Student: The target is tRNA-uridine aminocarboxypropyltransferase 1 from Dictyostelia, possibly just one domain of it: MSKSNSTTTSTSTCTKEEVDELQEQTNNLEINQQQQQQQQQQQQQQQQDDDIKYIDNKWLKSLKLSPSEHLLQLDRVHCPSCGKKRKYFCYDCFIPFGDINLAPKLNLPITCDILHYPTELLSKSTAIHAKVIANQDVTIHEHPNIPEYENLDEIVLLFPSKDSSFVSDYSEADMSKIKKVVFIDSQWHTANRILKLAQVKKIKCIKIHSHKTLFWRHQRHGDEFLATIEAIYYFYKEYHLRMNNGQYNGEYDNLLYYYVLFYNLIQNTYKQSQLGFKRKDNYIQPDDIDNQNNQNNNNNNNNNENSKKQDQE

The starting design is a 69-residue minibinder: MKKLSEDEVNELVEKLEKKFERFLRSGDFSSDSGGFSEEDLELIKFLKENYPENEKLDAFLDRLEIFFF

Structure prediction before any mutation:
Amino acid sequence: MSKSNSTTTSTSTCTKEEVDELQEQTNNLEINQQQQQQQQQQQQQQQQDDDIKYIDNKWLKSLKLSPSEHLLQLDRVHCPSCGKKRKYFCYDCFIPFGDINLAPKLNLPITCDILHYPTELLSKSTAIHAKVIANQDVTIHEHPNIPEYENLDEIVLLFPSKDSSFVSDYSEADMSKIKKVVFIDSQWHTANRILKLAQVKKIKCIKIHSHKTLFWRHQRHGDEFLATIEAIYYFYKEYHLRMNNGQYNGEYDNLLYYYVLFYNLIQNTYKQSQLGFKRKDNYIQPDDIDNQNNQNNNNNNNNNENSKKQDQE
Amino acid sequence: MKKLSEDEVNELVEKLEKKFERFLRSGDFSSDSGGFSEEDLELIKFLKENYPENEKLDAFLDRLEIFFF
Repeated sequence: MSKSNSTTTSTSTCTKEEVDELQEQTNNLEINQQQQQQQQQQQQQQQQDDDIKYIDNKWLKSLKLSPSEHLLQLDRVHCPSCGKKRKYFCYDCFIPFGDINLAPKLNLPITCDILHYPTELLSKSTAIHAKVIANQDVTIHEHPNIPEYENLDEIVLLFPSKDSSFVSDYSEADMSKIKKVVFIDSQWHTANRILKLAQVKKIKCIKIHSHKTLFWRHQRHGDEFLATIEAIYYFYKEYHLRMNNGQYNGEYDNLLYYYVLFYNLIQNTYKQSQLGFKRKDNYIQPDDIDNQNNQNNNNNNNNNENSKKQDQE
Repeated sequence: MKKLSEDEVNELVEKLEKKFERFLRSGDFSSDSGGFSEEDLELIKFLKENYPENEKLDAFLDRLEIFFF
């Protein structure tokens, strides 16, 4: 099914019909994934409400993360590089804040390039977390300044194309030839603008297995579209499994350091917003028991103890 | 750009705070815009750049930015 030899209206490798089909497939994928993510987010919110009383998320607790408590009482501070006031890290200078001796740092076994399409929105890319944590091995390229890559045999693009192989399907010898992984970091409706660039089309694609996202911001994608930091994390986890006989001991879990912190803060704010809304309308306090009996308390640890930050706002 | 008094900055921040409270009450924290218009986003950017020491703005940004990291 190769179409690289078409002489009609194609770019260097594709026919016009192939480009149109890819565009339609991408559009349909975006629509379907948006709908799936919206439905799963609603179910996750319902499960999170139930989880206030019952269970911890075992997967989140299994991650080998550095302690983040030094960040919980942090004020917004001036970045020592750009002078702008930020909290947790500088998203322009990629400098961690808080106790610098507790800020996690990682070295990556292959370098990570992020092709970012800028937006005018409030939201910051989660790819910035990777640049803060693995500063020496991560590079962010802002569209339209997307590099021409010279050693294409050593480079992969994380994108689930029809022809892409799984990381797990690479031999150790073939994977050892890869020196760089490229990620597209954009809203899903603009990802095509990067994918259509001639220098990006040349890069062979690789994919990871499906994973559920914990991303709190819906960006018109289904639940199988990961936040950029999640995609980066799972790539390096699967790479490590491939290169180390299926062994993984949390070596790259700290890529999720800020992501899990923010996930927990946002989930606590959501839960407090639901509880606080009831408390405003309730002349009797909604919980008559400061004690948490055995059946109601077993899994209610991620709730009210983090609410102090919300009250200080 | 214009020089705003502290009272003028505080009034603008209060308007932004009221919009943000509607976002929080929606229970939908997935928005990339927080329910703000394009004009509101430009205003937030302007205030952040020009009045970084305003205490009311700082408190507002402390609450807001958690949702957008």

What does the site look like?

Tutor: The structures and binding outcomes here are all computed rather than measured, so they may be mistaken. The target's basic R76, K85 and K87 face acidic binder residues, mostly on helix 3. The binder's hydrophobic side chains meet the target's loops around Y91 and L122 and its helix bearing F262, I266, T269 and Y270. A binder loop also reaches the target's R217 and H218. Each variant is built on, and compared with, the best design so far, called the template.

Student: R63→A with F67→H: keep or toss, binding-wise?

Tutor: Toss; predicted binding worsens. On binder helix 3, F67 rests against the target's T269, whereas histidine makes backbone hydrogen bonds to its W216 and R217. Position 63 has no stable contact either way. Losing hydrophobic bulk at 67 is a plausible cost, though the mutations aren't separated.

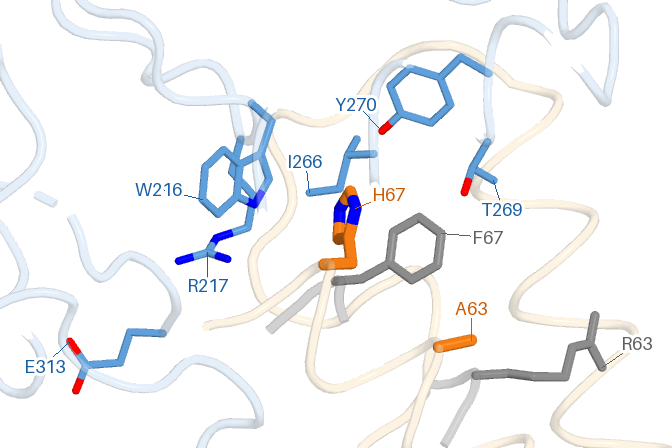
F67→H and R63→A near target W216, R217 and T269, with old side chains gray, new ones orange and target residues blue. These views use one predicted model apiece and draw its polar contacts as dashes; the text counts only contacts that most of the models share.

Student: Would ordering F68→M with F69→D give me a better binder?

Tutor: No, a worse one is predicted. At the binder's tip, M68 keeps the target's L122 but loses S123, R217 and a backbone hydrogen bond with K124. F69 nestles among the target's Y88, F89, Y91 and F262, while aspartate retains only Y91. A small charged group probably suits those rings poorly.

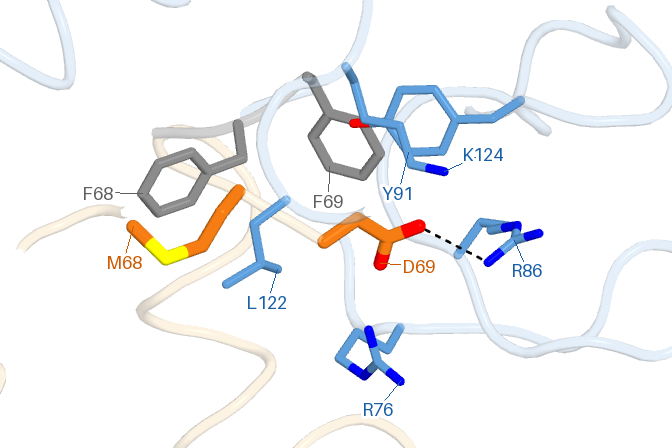
F68→M and F69→D near target Y91, L122 and K124, with the old binder overlaid on the new pose.

Student: What verdict would you give L24→M with E65→V?

Tutor: Unfavourable; computed binding goes down. Position 24 on binder helix 1 only grazes the target with either side chain. Valine at 65 trades a salt bridge with the target's R76 for contact with Y91. The binder shifts and its D58 loses the target's K85, suggesting that the charge pairing suffers.

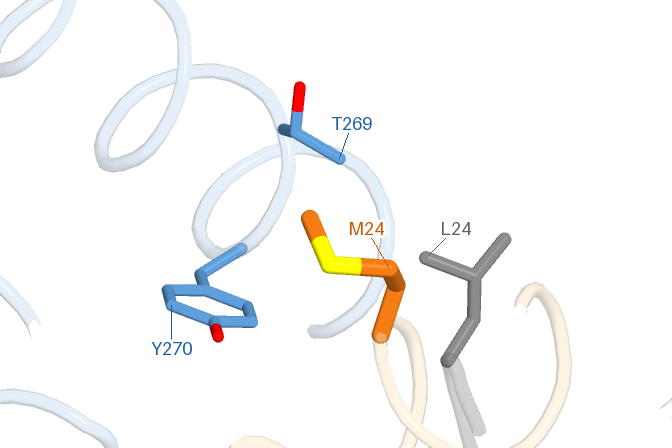
L24→M beside target T269 and Y270.

Student: Does R25→M with K48→R improve or worsen binding?

Tutor: It probably worsens it, according to the prediction. K48 on binder helix 2 hydrogen-bonds to the target's Y91, which arginine merely brushes. Position 25 has no lasting contact before or after, so the lost bond may be the cost.

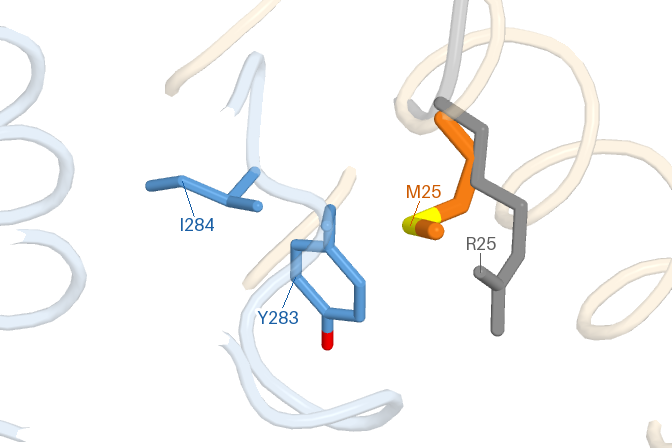
R25→M with target Y283 and I284.

Student: How would binding shift if the binder took on D32→S and R63→Y?

Tutor: It would be expected to weaken. D32 in the binder's loop forms a salt bridge with the target's R217, which neutral serine cannot replace. Y63 gains contact with the target's T269, but that apparently doesn't compensate.

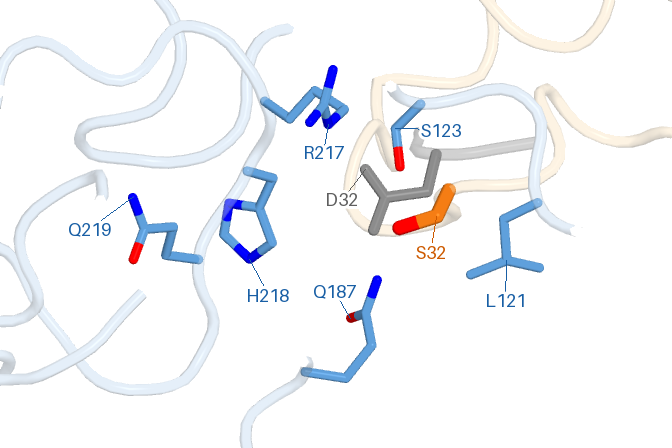
D32→S near target L121, S123, Q187 and R217.

Student: Should I be hopeful or worried about P52→F with E65→R?

Tutor: Worried; binding is predicted to worsen. Binder loop position 52 loses its faint touch on the target's K85. Reversing the charge at 65 removes the bridge to the target's R76, and the new arginine lies against Y91 and K124 instead. Both replacements of E65 accompany a decline, which suggests the acid matters, though neither comes alone.

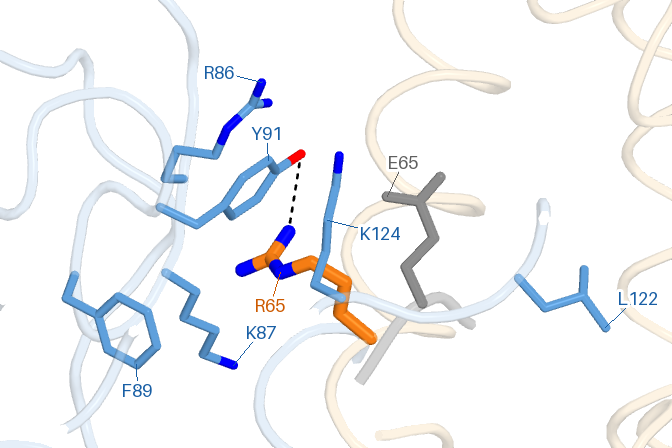
E65→R near target K87, Y91 and K124, with the old binder overlaid on the new pose.

Student: D32→L with R63→Y: keep or toss?

Tutor: Toss; predicted binding is far worse. No reliable bound arrangement emerges, so there are no contacts to explain it. This differs from the earlier Y63 variant only at binder position 32, so leucine fares worse than serine in that setting. Perhaps this loop position needs a polar side chain.

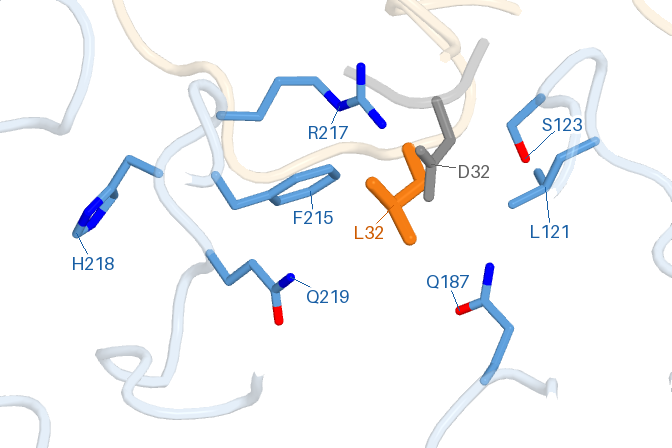
D32→L with target S123, Q187 and R217.

Student: Would ordering K48→E with I66→P give me a better binder?

Tutor: Yes, a better one is predicted, and it becomes the template. E48 exchanges the hydrogen bond to the target's Y91 for a salt bridge with R86, adding an acid opposite a basic stretch. On binder helix 3, I66 touches the target's I266, while proline sits against F262 and L265 as the binder repositions. Its compact ring may fit that hydrophobic surface well, but either mutation could supply the gain.

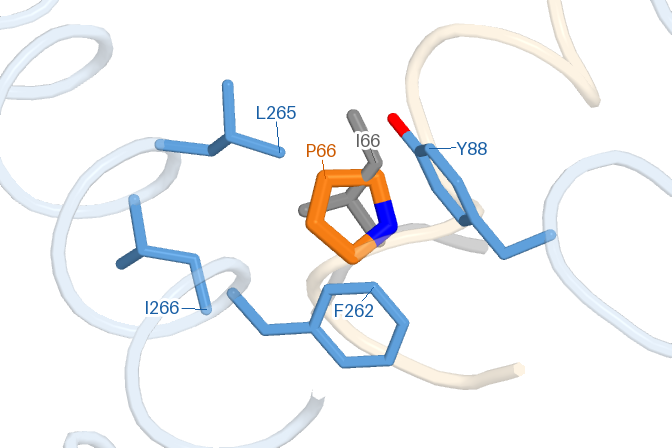
I66→P near target F262, L265 and I266, with the old binder overlaid on the new pose.

Student: What is your verdict on D32→S with F69→Q?

Tutor: Unfavourable; modelled binding drops. In this template, D32 only skims the target's S123, and serine settles against R217. F69 lies against the target's Y91, L122 and K124, whereas glutamine moves to W216 and F262. Losing the ring's packing could matter, but so could losing the acid at 32.

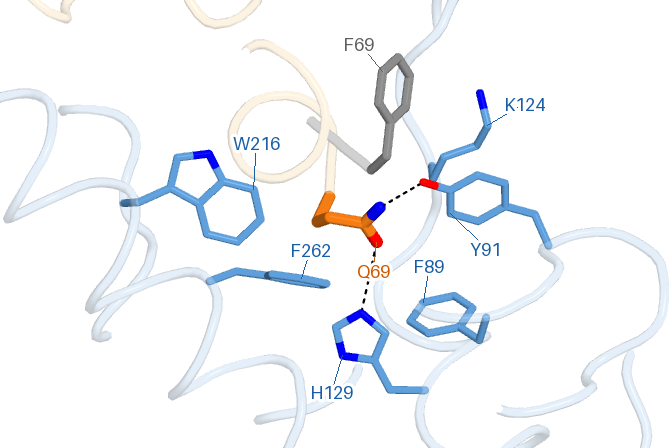
F69→Q near target Y91, W216 and F262, with the old binder overlaid on the new pose.

Student: Can you tell me whether L24→Y with E55→R improves or worsens binding?

Tutor: It worsens predicted binding. The binder's L24 now rests on the target's T269 and Y270. Bulkier tyrosine keeps only T269, and the binder's F67 loses that same residue, perhaps through crowding. Position 55 makes no stable contact, although added positive charge may be unwelcome near this basic site.

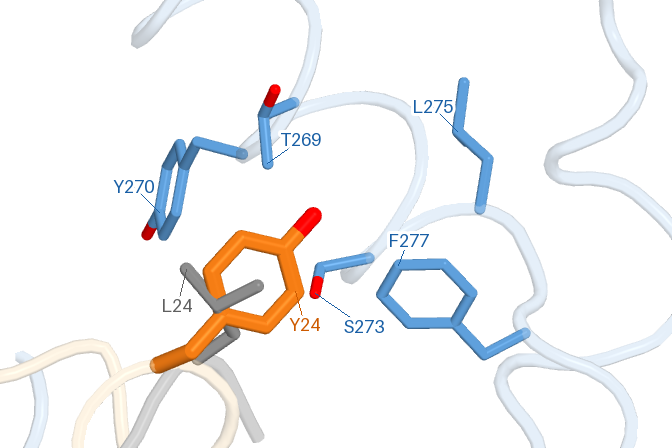
L24→Y beside target T269, Y270 and S273.

Student: How would binding shift with F29→M and L64→Q?

Tutor: It is predicted to weaken. F29 in the binder's loop touches the target's Y270 and shares a backbone hydrogen bond with H218. Methionine keeps Y270 and adds R217, but that bond disappears. Position 64 stays at the fringe of the interface, so a displaced loop is one possible explanation.

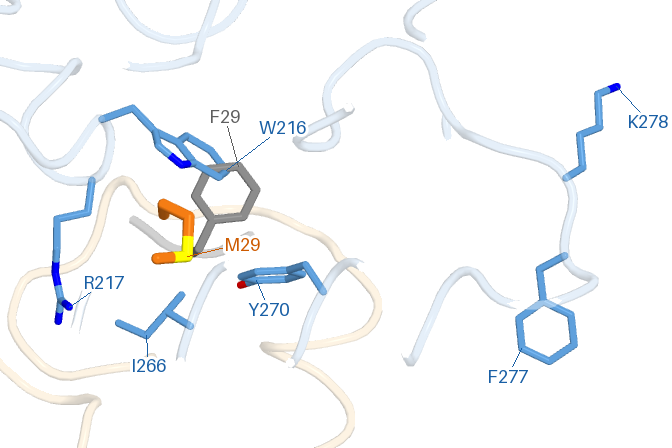
F29→M near target W216, R217 and Y270.

Student: Should I be hopeful or worried about L61→Q with F69→D?

Tutor: Worried; computed binding is far worse. Binder position 61 stays against the target's R76. Aspartate at 69 leaves the target's Y91, L122 and K124 for F262 and a hydrogen bond with H129. Taking a charge out of water there may cost more than the bond repays, though Q61 could also contribute.

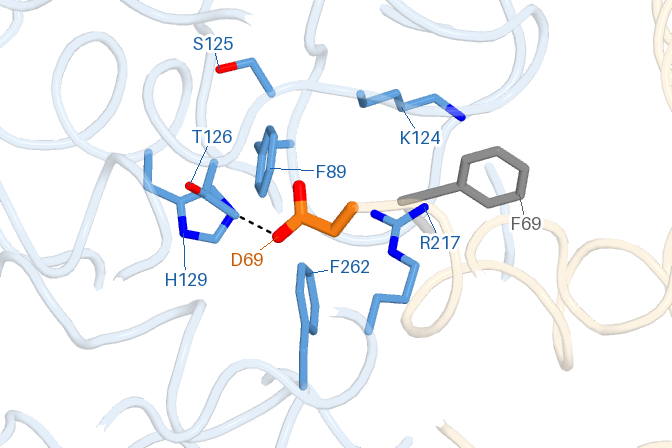
F69→D near target K124, H129 and F262, with the old binder overlaid on the new pose.

Student: E17→Q with F29→R: keep or toss?

Tutor: Keep; predicted binding improves, and both mutations join the template. R29 preserves the backbone bond with the target's H218 and the contact with Y270, while adding a hydrogen bond to Q267. Arginine's long stem and polar tip seem suited to doing both jobs. As the pose adjusts, the binder's E21 and D28 gain hydrogen bonds to the target's S273 and Y270, respectively. Position 17 has no lasting contact, making R29 the likelier contributor, though it isn't isolated.

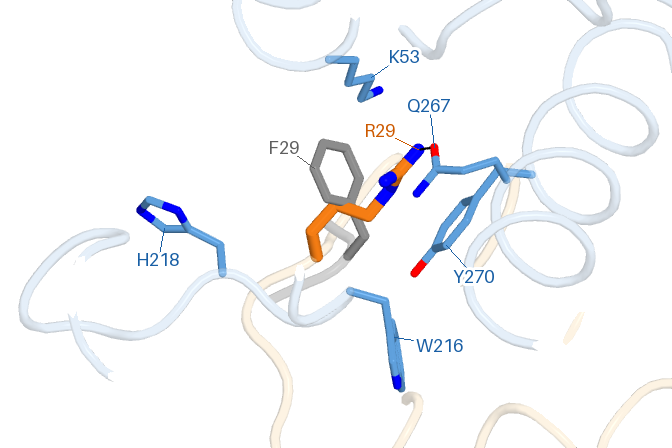
F29→R near target H218, Q267 and Y270, with the old binder overlaid on the new pose.

Student: Would ordering R63→I with F69→Q give me a better binder than I have now?

Tutor: No, an equivalent one is predicted, so the template stays. Binder position 63 just grazes the target's T269 either way. Q69 gives up the target's F89, Y91 and K124 but keeps F262, and hydrogen-bonds to H129 and, through the backbone, R217. Those bonds, absent from the earlier Q69 variant, may offset the lost packing.

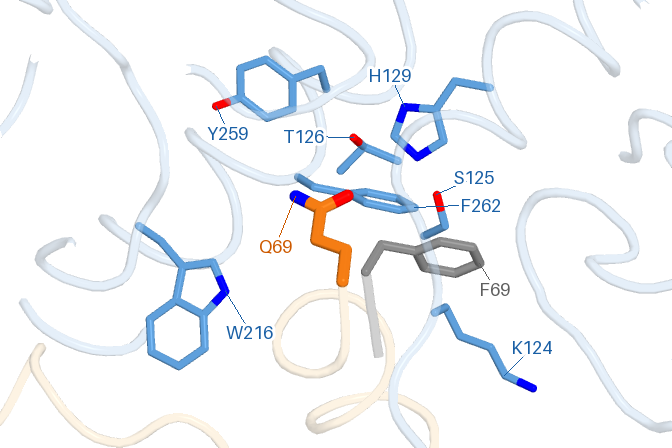
F69→Q near target K124, H129 and F262.

Student: What verdict would you give R25→Y with D58→R?

Tutor: Strongly unfavourable; modelled binding falls a long way. D58 on binder helix 3 bridges the target's R76 and K85, while arginine holds neither, plausibly through charge repulsion. Y25 moves from the target's F277 to G276, and the binder's R29 loses its bond to the target's Q267. The charge reversal is the clearer suspect, but both mutations may count.

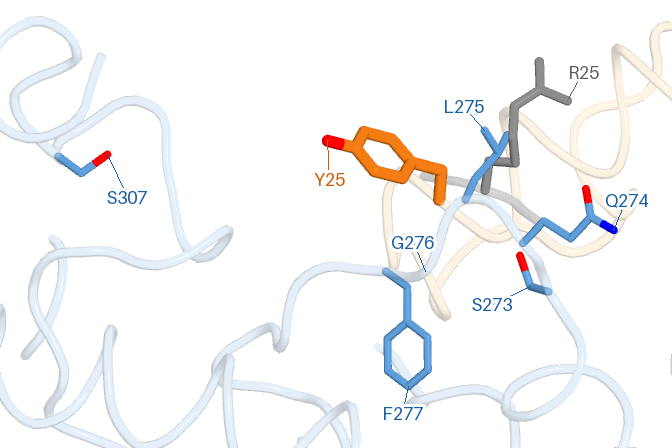
R25→Y beside target G276 and F277.

Student: Does S26→E with R29→M improve or worsen binding?

Tutor: It worsens it in the prediction. Binder position 26 has no stable contact either way. M29 still leans on the target's Y270 but loses the hydrogen bonds to H218 and Q267. Both methionine variants lack the H218 bond, suggesting that touching Y270 is not enough.

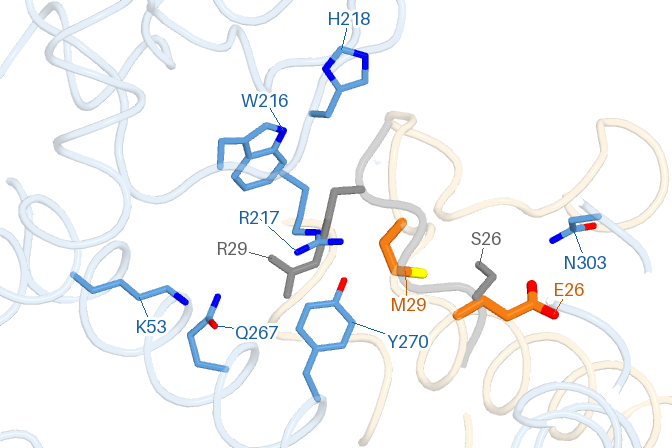
R29→M and S26→E with target H218, Q267 and Y270.

Student: Which design comes out best overall?

Tutor: The one carrying E17→Q, F29→R, K48→E and I66→P. It is predicted to bind far better than the start, with a confidently modelled interface: MKKLSEDEVNELVEKLQKKFERFLRSGDRSSDSGGFSEEDLELIKFLEENYPENEKLDAFLDRLEPFFF

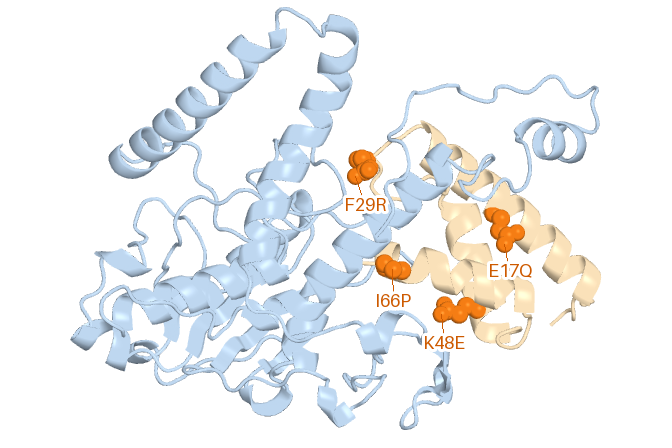
The final complex, with the target pale blue, the binder pale orange and side chains that differ from the start as orange spheres.

Student: So what does this target want from a binder?

Tutor: Since mutations come in pairs, preferences at single positions are mostly inferred. The predictions favor acids at binder positions 48, 53, 58, 62 and 65, facing the target's R76, K85, R86 and K87. Along the target helix from F262 to Y270, they favor the binder's hydrophobic L24, P66 and F67. Arginine does well at 29, where it reaches the target's Q267 while keeping the backbone bond to H218. At the binder's tip, F68 covers the target's L122 and F69 meets its aromatic cluster, although glutamine can be tolerated at 69 when it finds hydrogen bonds.

The predictions argue against arginine at binder position 58, removing the acid at 65, aspartate at 69, leucine at 32, methionine at 29 and tyrosine at 24.